# Reshaping a minibinder against the bovine NLRP3 pyrin domain

A tryptophan, with its broad indole ring, sits among alanines and basic residues on a helix of the bovine NLRP3 pyrin domain. This domain of NACHT, LRR and PYD domains-containing protein 3 was the target for an 87-residue helical minibinder. All structures and binding effects described here were predicted by computation, and none was measured in a laboratory.

Target sequence: MRMVSVRCKLARYLEDLEDIDFKKFKMHLEDYPSQKGCTSIPRGQTEKADHVDLATLMIDFNGEEKAWAMAKWIFAAINRRDLYEKAKREEPE

Starting binder: SNNITPAEAEKKLKELAARGKELEAQIKAAHENGDEKAKEELVIELGFVLGSLSNLREAAKDNKDKSGRAEKLMKKYGKVLEYYMAQ

Computed backbone of the complex, before any changes:
């Protein structure tokens, strides 16, 4: 029943960003403050990534839990409270 | 795309500075109490302040005083975030 992956959910959130906000999201991802166990994604991989590619990269580098936390933080940083609040309610367990 | 008046920019700067100061104190208190859930949520709220400051800097880009002060606050609270996120 629960067949929608975290990757697909994350990609859908990213697809809600217009190009300007998607560029800002990538910029914040690159500048993301270091957290315990977080791994930076090389700019050469993020620069050309579409929404699905970026969701995949975030999860591949940091795992589902940290990728979701990073996305929530970045939605706040780009002033998308609607996406932050939605993501908080839909956080994977 | 919207020009903000100097008075509107001043009001917003004061509001965001006050909110940032309040959040910094709350984050410090949550950290000292070991309340990691509260700290995480407060750090997110400070992230919203940074986003609002970024929008204000852009809206006031033709006013060097207002945009410069927004940028100064962004640097201040960015460092606060970096400190508490690294803890």
């Amino acid at each position: 029943m629960r067949m929608v992956s975290v990757r697909c959910k994350l990609a859908r959130y990213l697809e809600d960003l217009e190009d300007i906000d998607f560029k800002k999201f990538k910029m914040h991802l690159e500048d993301y403050p270091s957290q315990k166990g977080c791994t930076s994604i090389p700019r050469g991989q993020t620069e050309k990534a579409d929404h699905v590619d970026l969701a995949t990269l975030m999860i591949d580098f940091n795992g589902e839990e940290k990728a979701w936390a990073m996305a929530k933080w970045i939605f706040a940083a780009i002033n998308r409270r609607d996406l932050y609040e939605k993501a908080k309610r839909e956080e994977p367990e | 795309s919207n020009n903000i008046t100097p008075a509107e920019a001043e009001k917003k700067l004061k509001e965001l500075a006050a909110r940032g100061k309040e959040l910094e104190a709350q984050i410090k208190a949550a950290h000292e109490n070991g309340d990691e859930k509260a700290k995480e949520e407060l750090v997110i709220e400070l992230g919203f302040v940074l986003g609002s400051l970024s929008n204000l800097r852009e809206a006031a880009k033709d006013n060097k005083d207002k945009s410069g002060r927004a940028e100064k606050l962004m640097k201040k609270y960015g460092k606060v975030l970096e400190y508490y996120m690294a803890q």

Each mutant was made from, and compared with, the template, meaning the best design up to that point. Substitutions always refer to the binder.

## F48L and E82D

With F48L in helix 2 and E82D in helix 3, predicted affinity fell. Neither this mutant nor the starting design could be placed reliably on the target, so contacts could not explain the difference. The start remained the template.

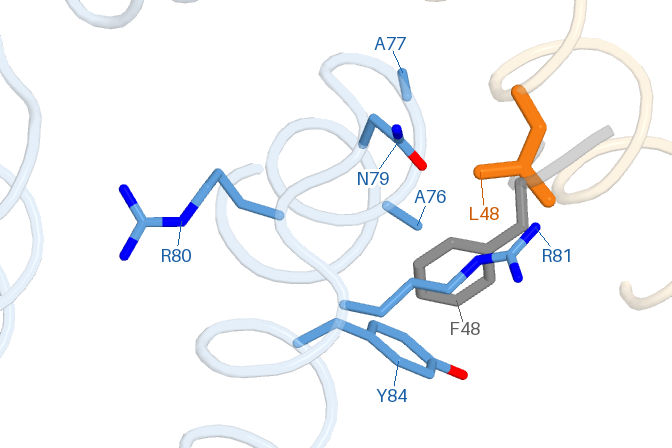
F48L near target A76, N79, R81 and Y84, with the old side chain gray, the new one orange and target residues blue. In every panel, a dashed line is a polar contact in that particular model; only those that persist from model to model count as bonds in the text.

## G47L, L81T and E82K

Combining G47L, L81T and E82K made the binder far more likely to bind, by the model. A defined pose appeared, with L47 on helix 2 resting against target W73, A76 and A77, while T81 and K82 on helix 3 made no lasting contact. Leucine plausibly supplied a nonpolar surface that glycine lacked, and may have steadied the helix, though its effect was not isolated. All three substitutions were carried forward.

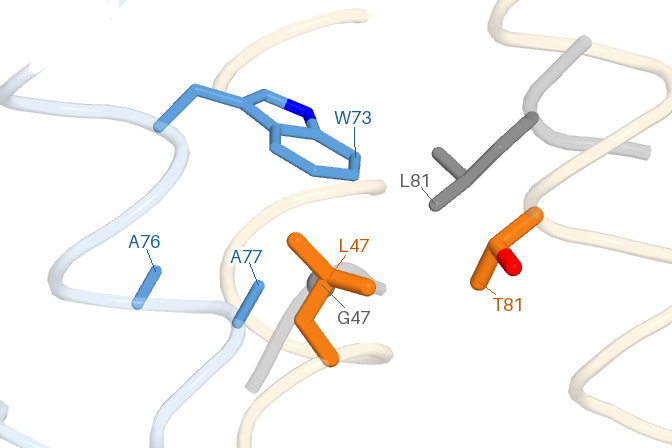
G47L and L81T, shown with target W73, A76 and A77.

## V43L and M85W

V43L and M85W together raised predicted affinity. On helix 2, L43 reached target W73, where the shorter valine had made no consistent contact. On helix 3, M85 had lain against target Q35 and W73; W85 met P33, K36 and W73, with a backbone hydrogen bond to K36.

Binder T81 also gained target W73 and binder A86 gained Q35, although E41 lost its salt bridge to target K88. Fuller burial of the target's indole may have outweighed that loss. This mutant became the template.

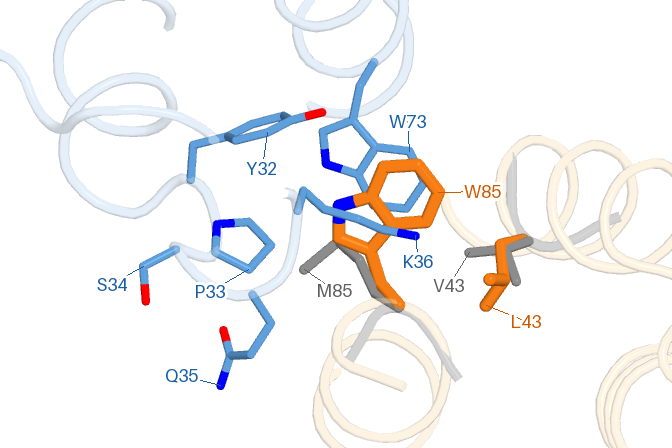
M85W and V43L beside target P33, Q35, K36 and W73.

## L43F, F48H and A86F

For L43F, F48H and A86F, predicted affinity was much lower. In the template, L43 touched target W73, A86 touched Q35, and F48 lay among target A76, N79, R80, R81 and Y84. The mutant had no dependable pose. A polar histidine may have suited that patch poorly, or the new phenylalanines may have crowded the interface.

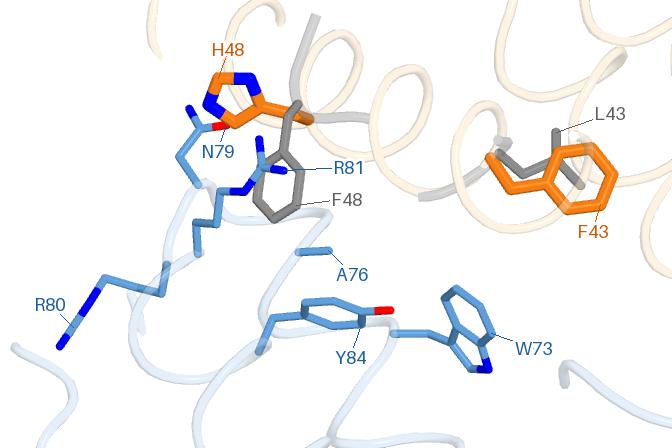
F48H and L43F with target W73, A76, R81 and Y84.

## E41N, I44K and F48I

The mutant carrying E41N, I44K and F48I was far less likely to bind, by the model. Binder E41 had only grazed target K88, but I44 had nestled against target W73, A76 and Y84. Putting a charge there while removing the neighboring F48 ring probably disrupted the hydrophobic face of helix 2, and no reliable pose remained.

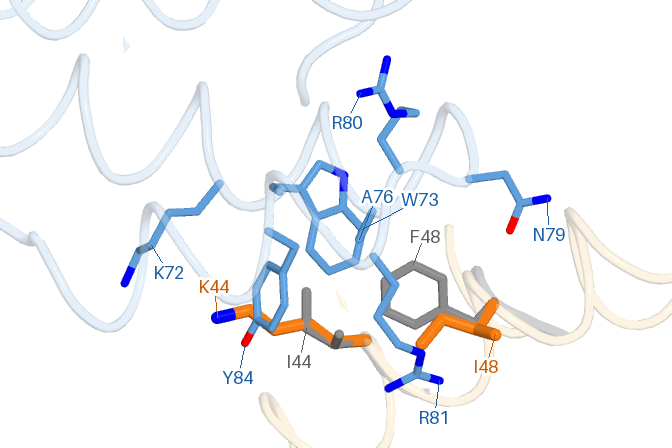
F48I and I44K laid onto the earlier design's pose, near target W73, A76, R81 and Y84.

## I44V, F48Y and A86Q

I44V, F48Y and A86Q sent predicted affinity sharply down. V44 kept isoleucine's partners, and position 86 traded target Q35 for P33. Y48 retained target A76 and R81 but lost N79, R80 and Y84, suggesting that the added hydroxyl kept the ring from seating as before.

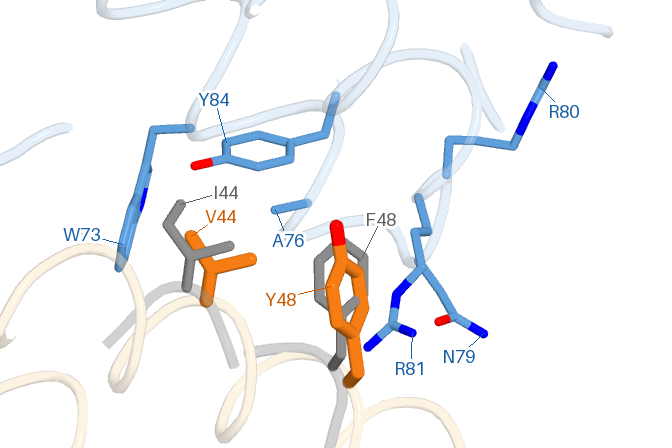
F48Y and I44V with target W73, A76, N79, R81 and Y84.

## L47G and T81S

After L47G and T81S, predicted affinity fell steeply. G47 lost target W73 and only skimmed A76 and A77, while S81 scarcely reached W73. Binder L43, I44 and F48 also lost target W73, A76 and N79, respectively. Stripping away nonpolar carbons seemed to loosen the surrounding interface.

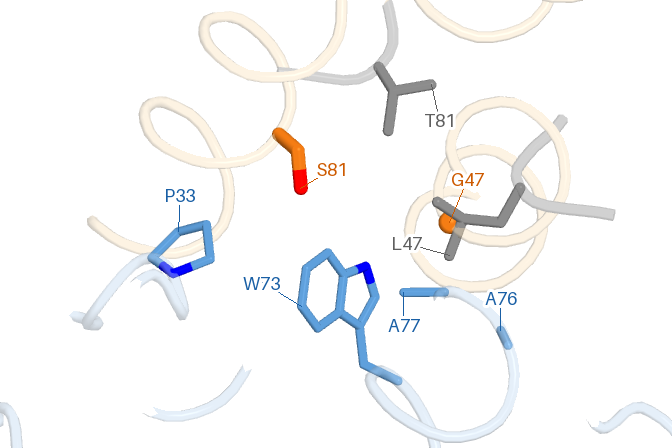
L47G and T81S beside target P33, W73, A76 and A77.

## F48Y and G51Y

Pairing F48Y with G51Y gave a much lower predicted affinity. On helix 2, G51 had merely brushed target N79, whereas Y51 lay against A77 and N79 and hydrogen-bonded to the A77 backbone. Y48, however, kept only target R81. The new contacts apparently could not replace those of the phenylalanine, though either tyrosine could have contributed to the drop.

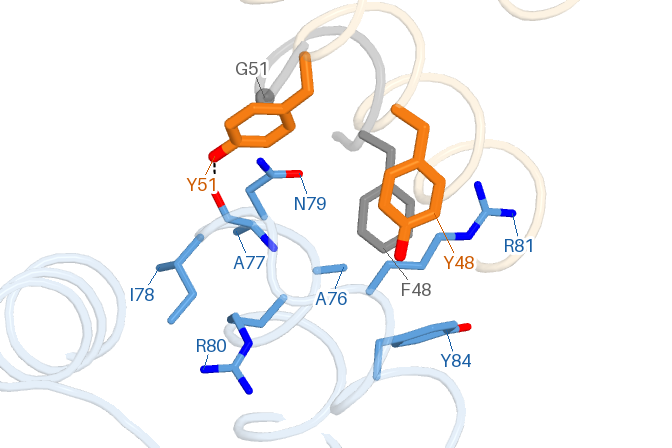
F48Y and G51Y near target A77, N79, R81 and Y84.

## E41T, L47F and A86G

E41T, L47F and A86G left the binder much less likely to bind, by the model. F47 held target W73 and A77 but lost A76, and positions 41 and 86 disengaged. Binder T81 lost target W73, while W85 lost P33 and the hydrogen bond to K36. The rigid ring at 47 may have pushed helix 3 away, or glycine may have frayed that helix's end.

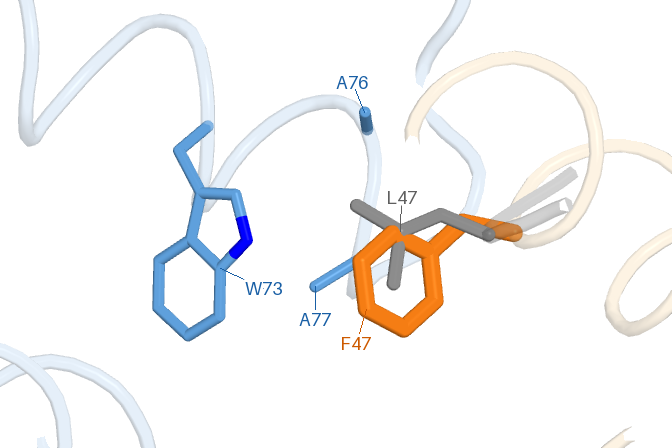
L47F with target W73, A76 and A77.

## L47A, K82A and W85M

With L47A, K82A and W85M, predicted affinity rose. Alanine at 47 still met target W73, A76 and A77. A82 reached target P33, which lysine had not, and T81 joined it there. M85 kept target P33 and W73, exchanging K36 for S34.

Binder L43, I44 and A86 lost target W73, A76 and Q35, respectively. Even so, the smaller side chains may have let helix 3 settle closer to the proline's nonpolar ring. All three substitutions entered the template.

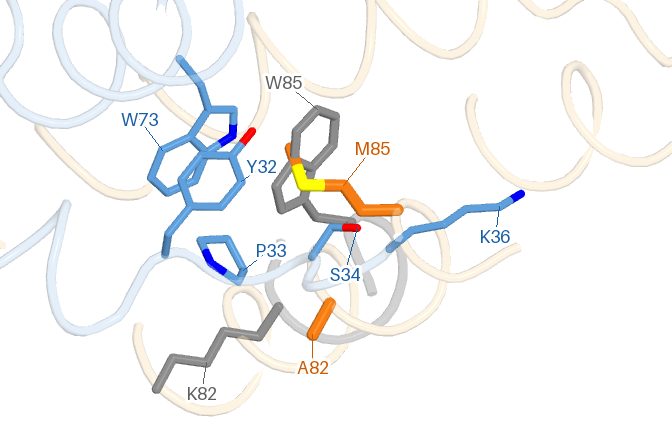
W85M and K82A beside target P33, S34, K36 and W73.

## N55D, A60V and T81Q

N55D, A60V and T81Q lowered predicted affinity greatly. On helix 2, D55 turned faint contacts into a salt bridge with target K24 and a hydrogen bond to N79, which binder S52 also bonded. Position 60 stayed out of contact. However, Q81 lost target P33 and binder A47 lost A77. Polar bonds must compete with water, and perhaps repaid too little of the lost packing.

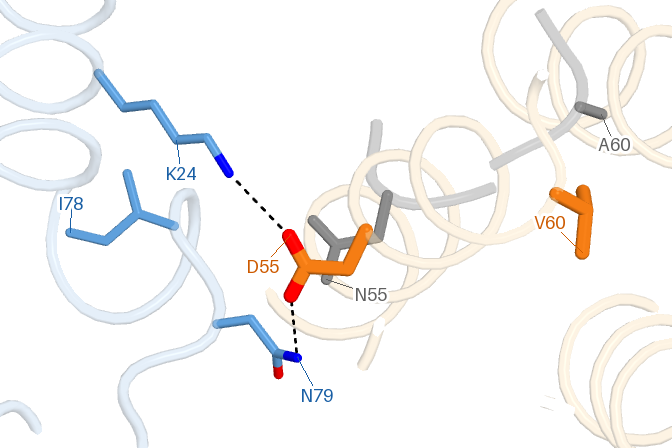
N55D and A60V, shown with target K24, I78 and N79.

## E41R and N55M

The E41R and N55M mutant had a lower predicted affinity. R41 gave up a slight contact with target K88, possibly through charge repulsion. M55 leaned on target N79 more than asparagine had, but binder F48 lost that residue, so one contact may simply have displaced another.

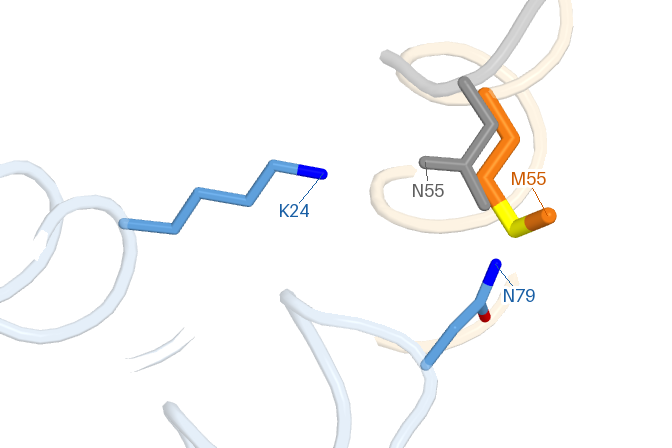
N55M near target K24 and N79.

## A47W, L50Y and G51Q

Introducing A47W, L50Y and G51Q made binding far less likely, by the model. The pose shifted, and W47 replaced alanine's nonpolar contacts with hydrogen bonds to target N79 and the A76 backbone. Y50 lost target W73. Q51 touched target N79 but lacked glycine's backbone-to-backbone hydrogen bond with A77.

Binder K37 gained a salt bridge to target E91, but T81 lost its partners and E45 approached the like-charged target E85. This face of helix 2 probably lay too close to the target for such bulk.

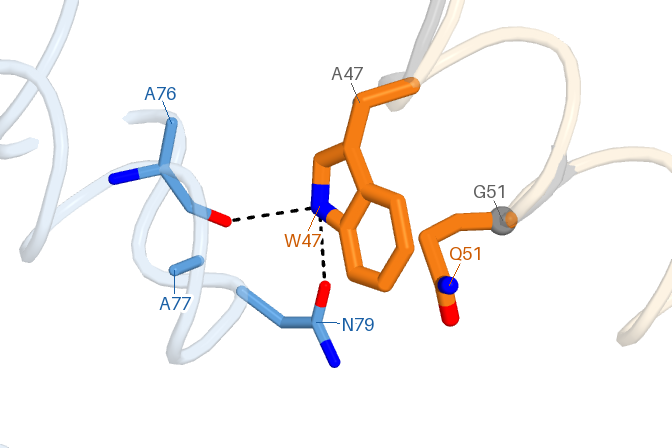
A47W and G51Q near target A76, A77 and N79, with the old binder laid onto the new pose.

## G51N, N55D and T81Q

G51N, N55D and T81Q brought a large fall in predicted affinity. N51 hydrogen-bonded to target N79 and the A76 backbone instead of A77. The binder moved, pulling A47 off its partners and bringing E45 near target E85. D55 and Q81 only grazed target N79 and W73, respectively. A side chain at 51 seemed to block the close approach that glycine allowed.

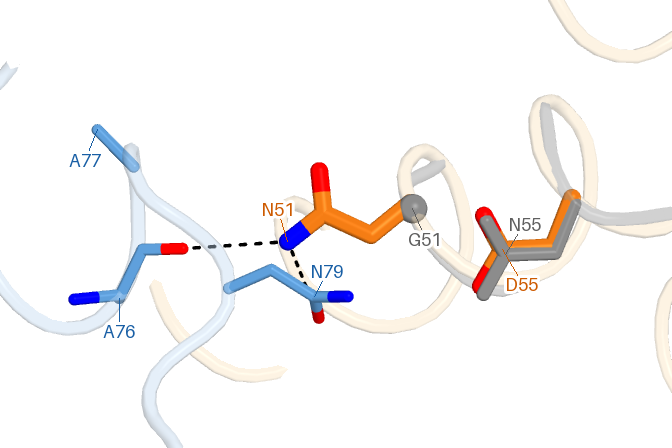
G51N and N55D near target A76, A77 and N79, with the old binder superimposed on the new pose.

## A47G and R57K

With A47G and R57K, predicted affinity was far lower. Neither residue at 57 engaged the target, while G47 kept only tenuous contact with target W73, A76 and A77. Binder F48 lost target N79 and T81 lost P33, although L43 gained a backbone hydrogen bond to W73 and I44 met K72. The missing methyl group was the likelier cause, through packing or helix stability.

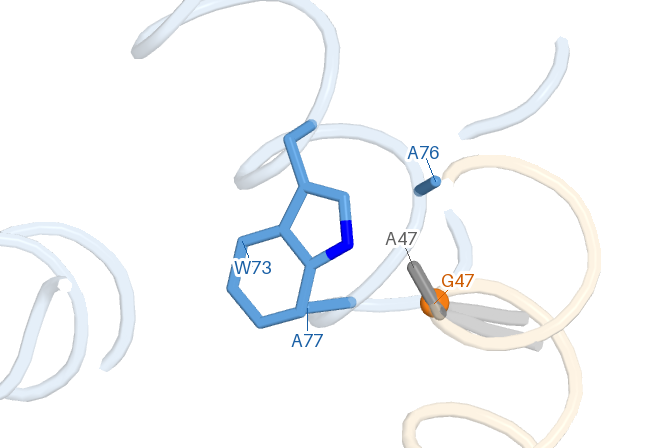
A47G beside target W73, A76 and A77.

## G78W and M85W

G78W and M85W made the design less likely to bind, by the model. On helix 3, W78 reached target D31, Y32, P33 and W73, where glycine had no stable partner. W85 kept target P33 and W73 and exchanged S34 for Y32 and Q35. These broader contacts did not explain the decline, and the template was retained.

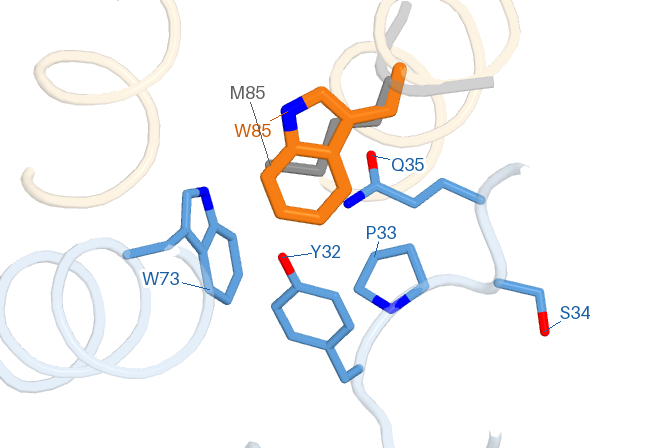
M85W with target Y32, P33, S34, Q35 and W73.

## What the predictions favored

The best design was the L47A, K82A and W85M mutant, which differed from the start by V43L, G47A, L81T and E82A. It had a far higher predicted affinity than the start and a confidently modelled interface.

Final binder: SNNITPAEAEKKLKELAARGKELEAQIKAAHENGDEKAKEELLIELAFVLGSLSNLREAAKDNKDKSGRAEKLMKKYGKVTAYYMAQ

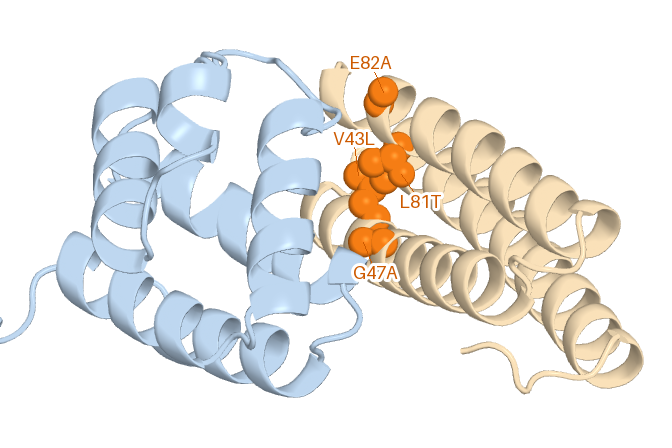
The final complex, with the target pale blue, the binder pale orange and side chains that differ from the start as orange spheres.

The predictions favored a close, largely nonpolar cover for target W73, supplied by binder I44, A47, L50, T81 and M85. Position 47 suited alanine or leucine, and glycine at 51 allowed a backbone hydrogen bond to target A77. Phenylalanine at 48 fitted against target A76, N79, R81 and Y84. On helix 3, compact T81 and A82 and flexible M85 enclosed target P33, while binder E40 and E45 formed salt bridges with target K72 and R81.

Because substitutions came in groups, the cautions remained inferences. The predictions disfavored glycine or aromatics at 47, replacements for F48, side chains at 51, a charge at 44 and glutamine at 81. New hydrogen bonds and salt bridges did not rescue mutants that disturbed the central packing.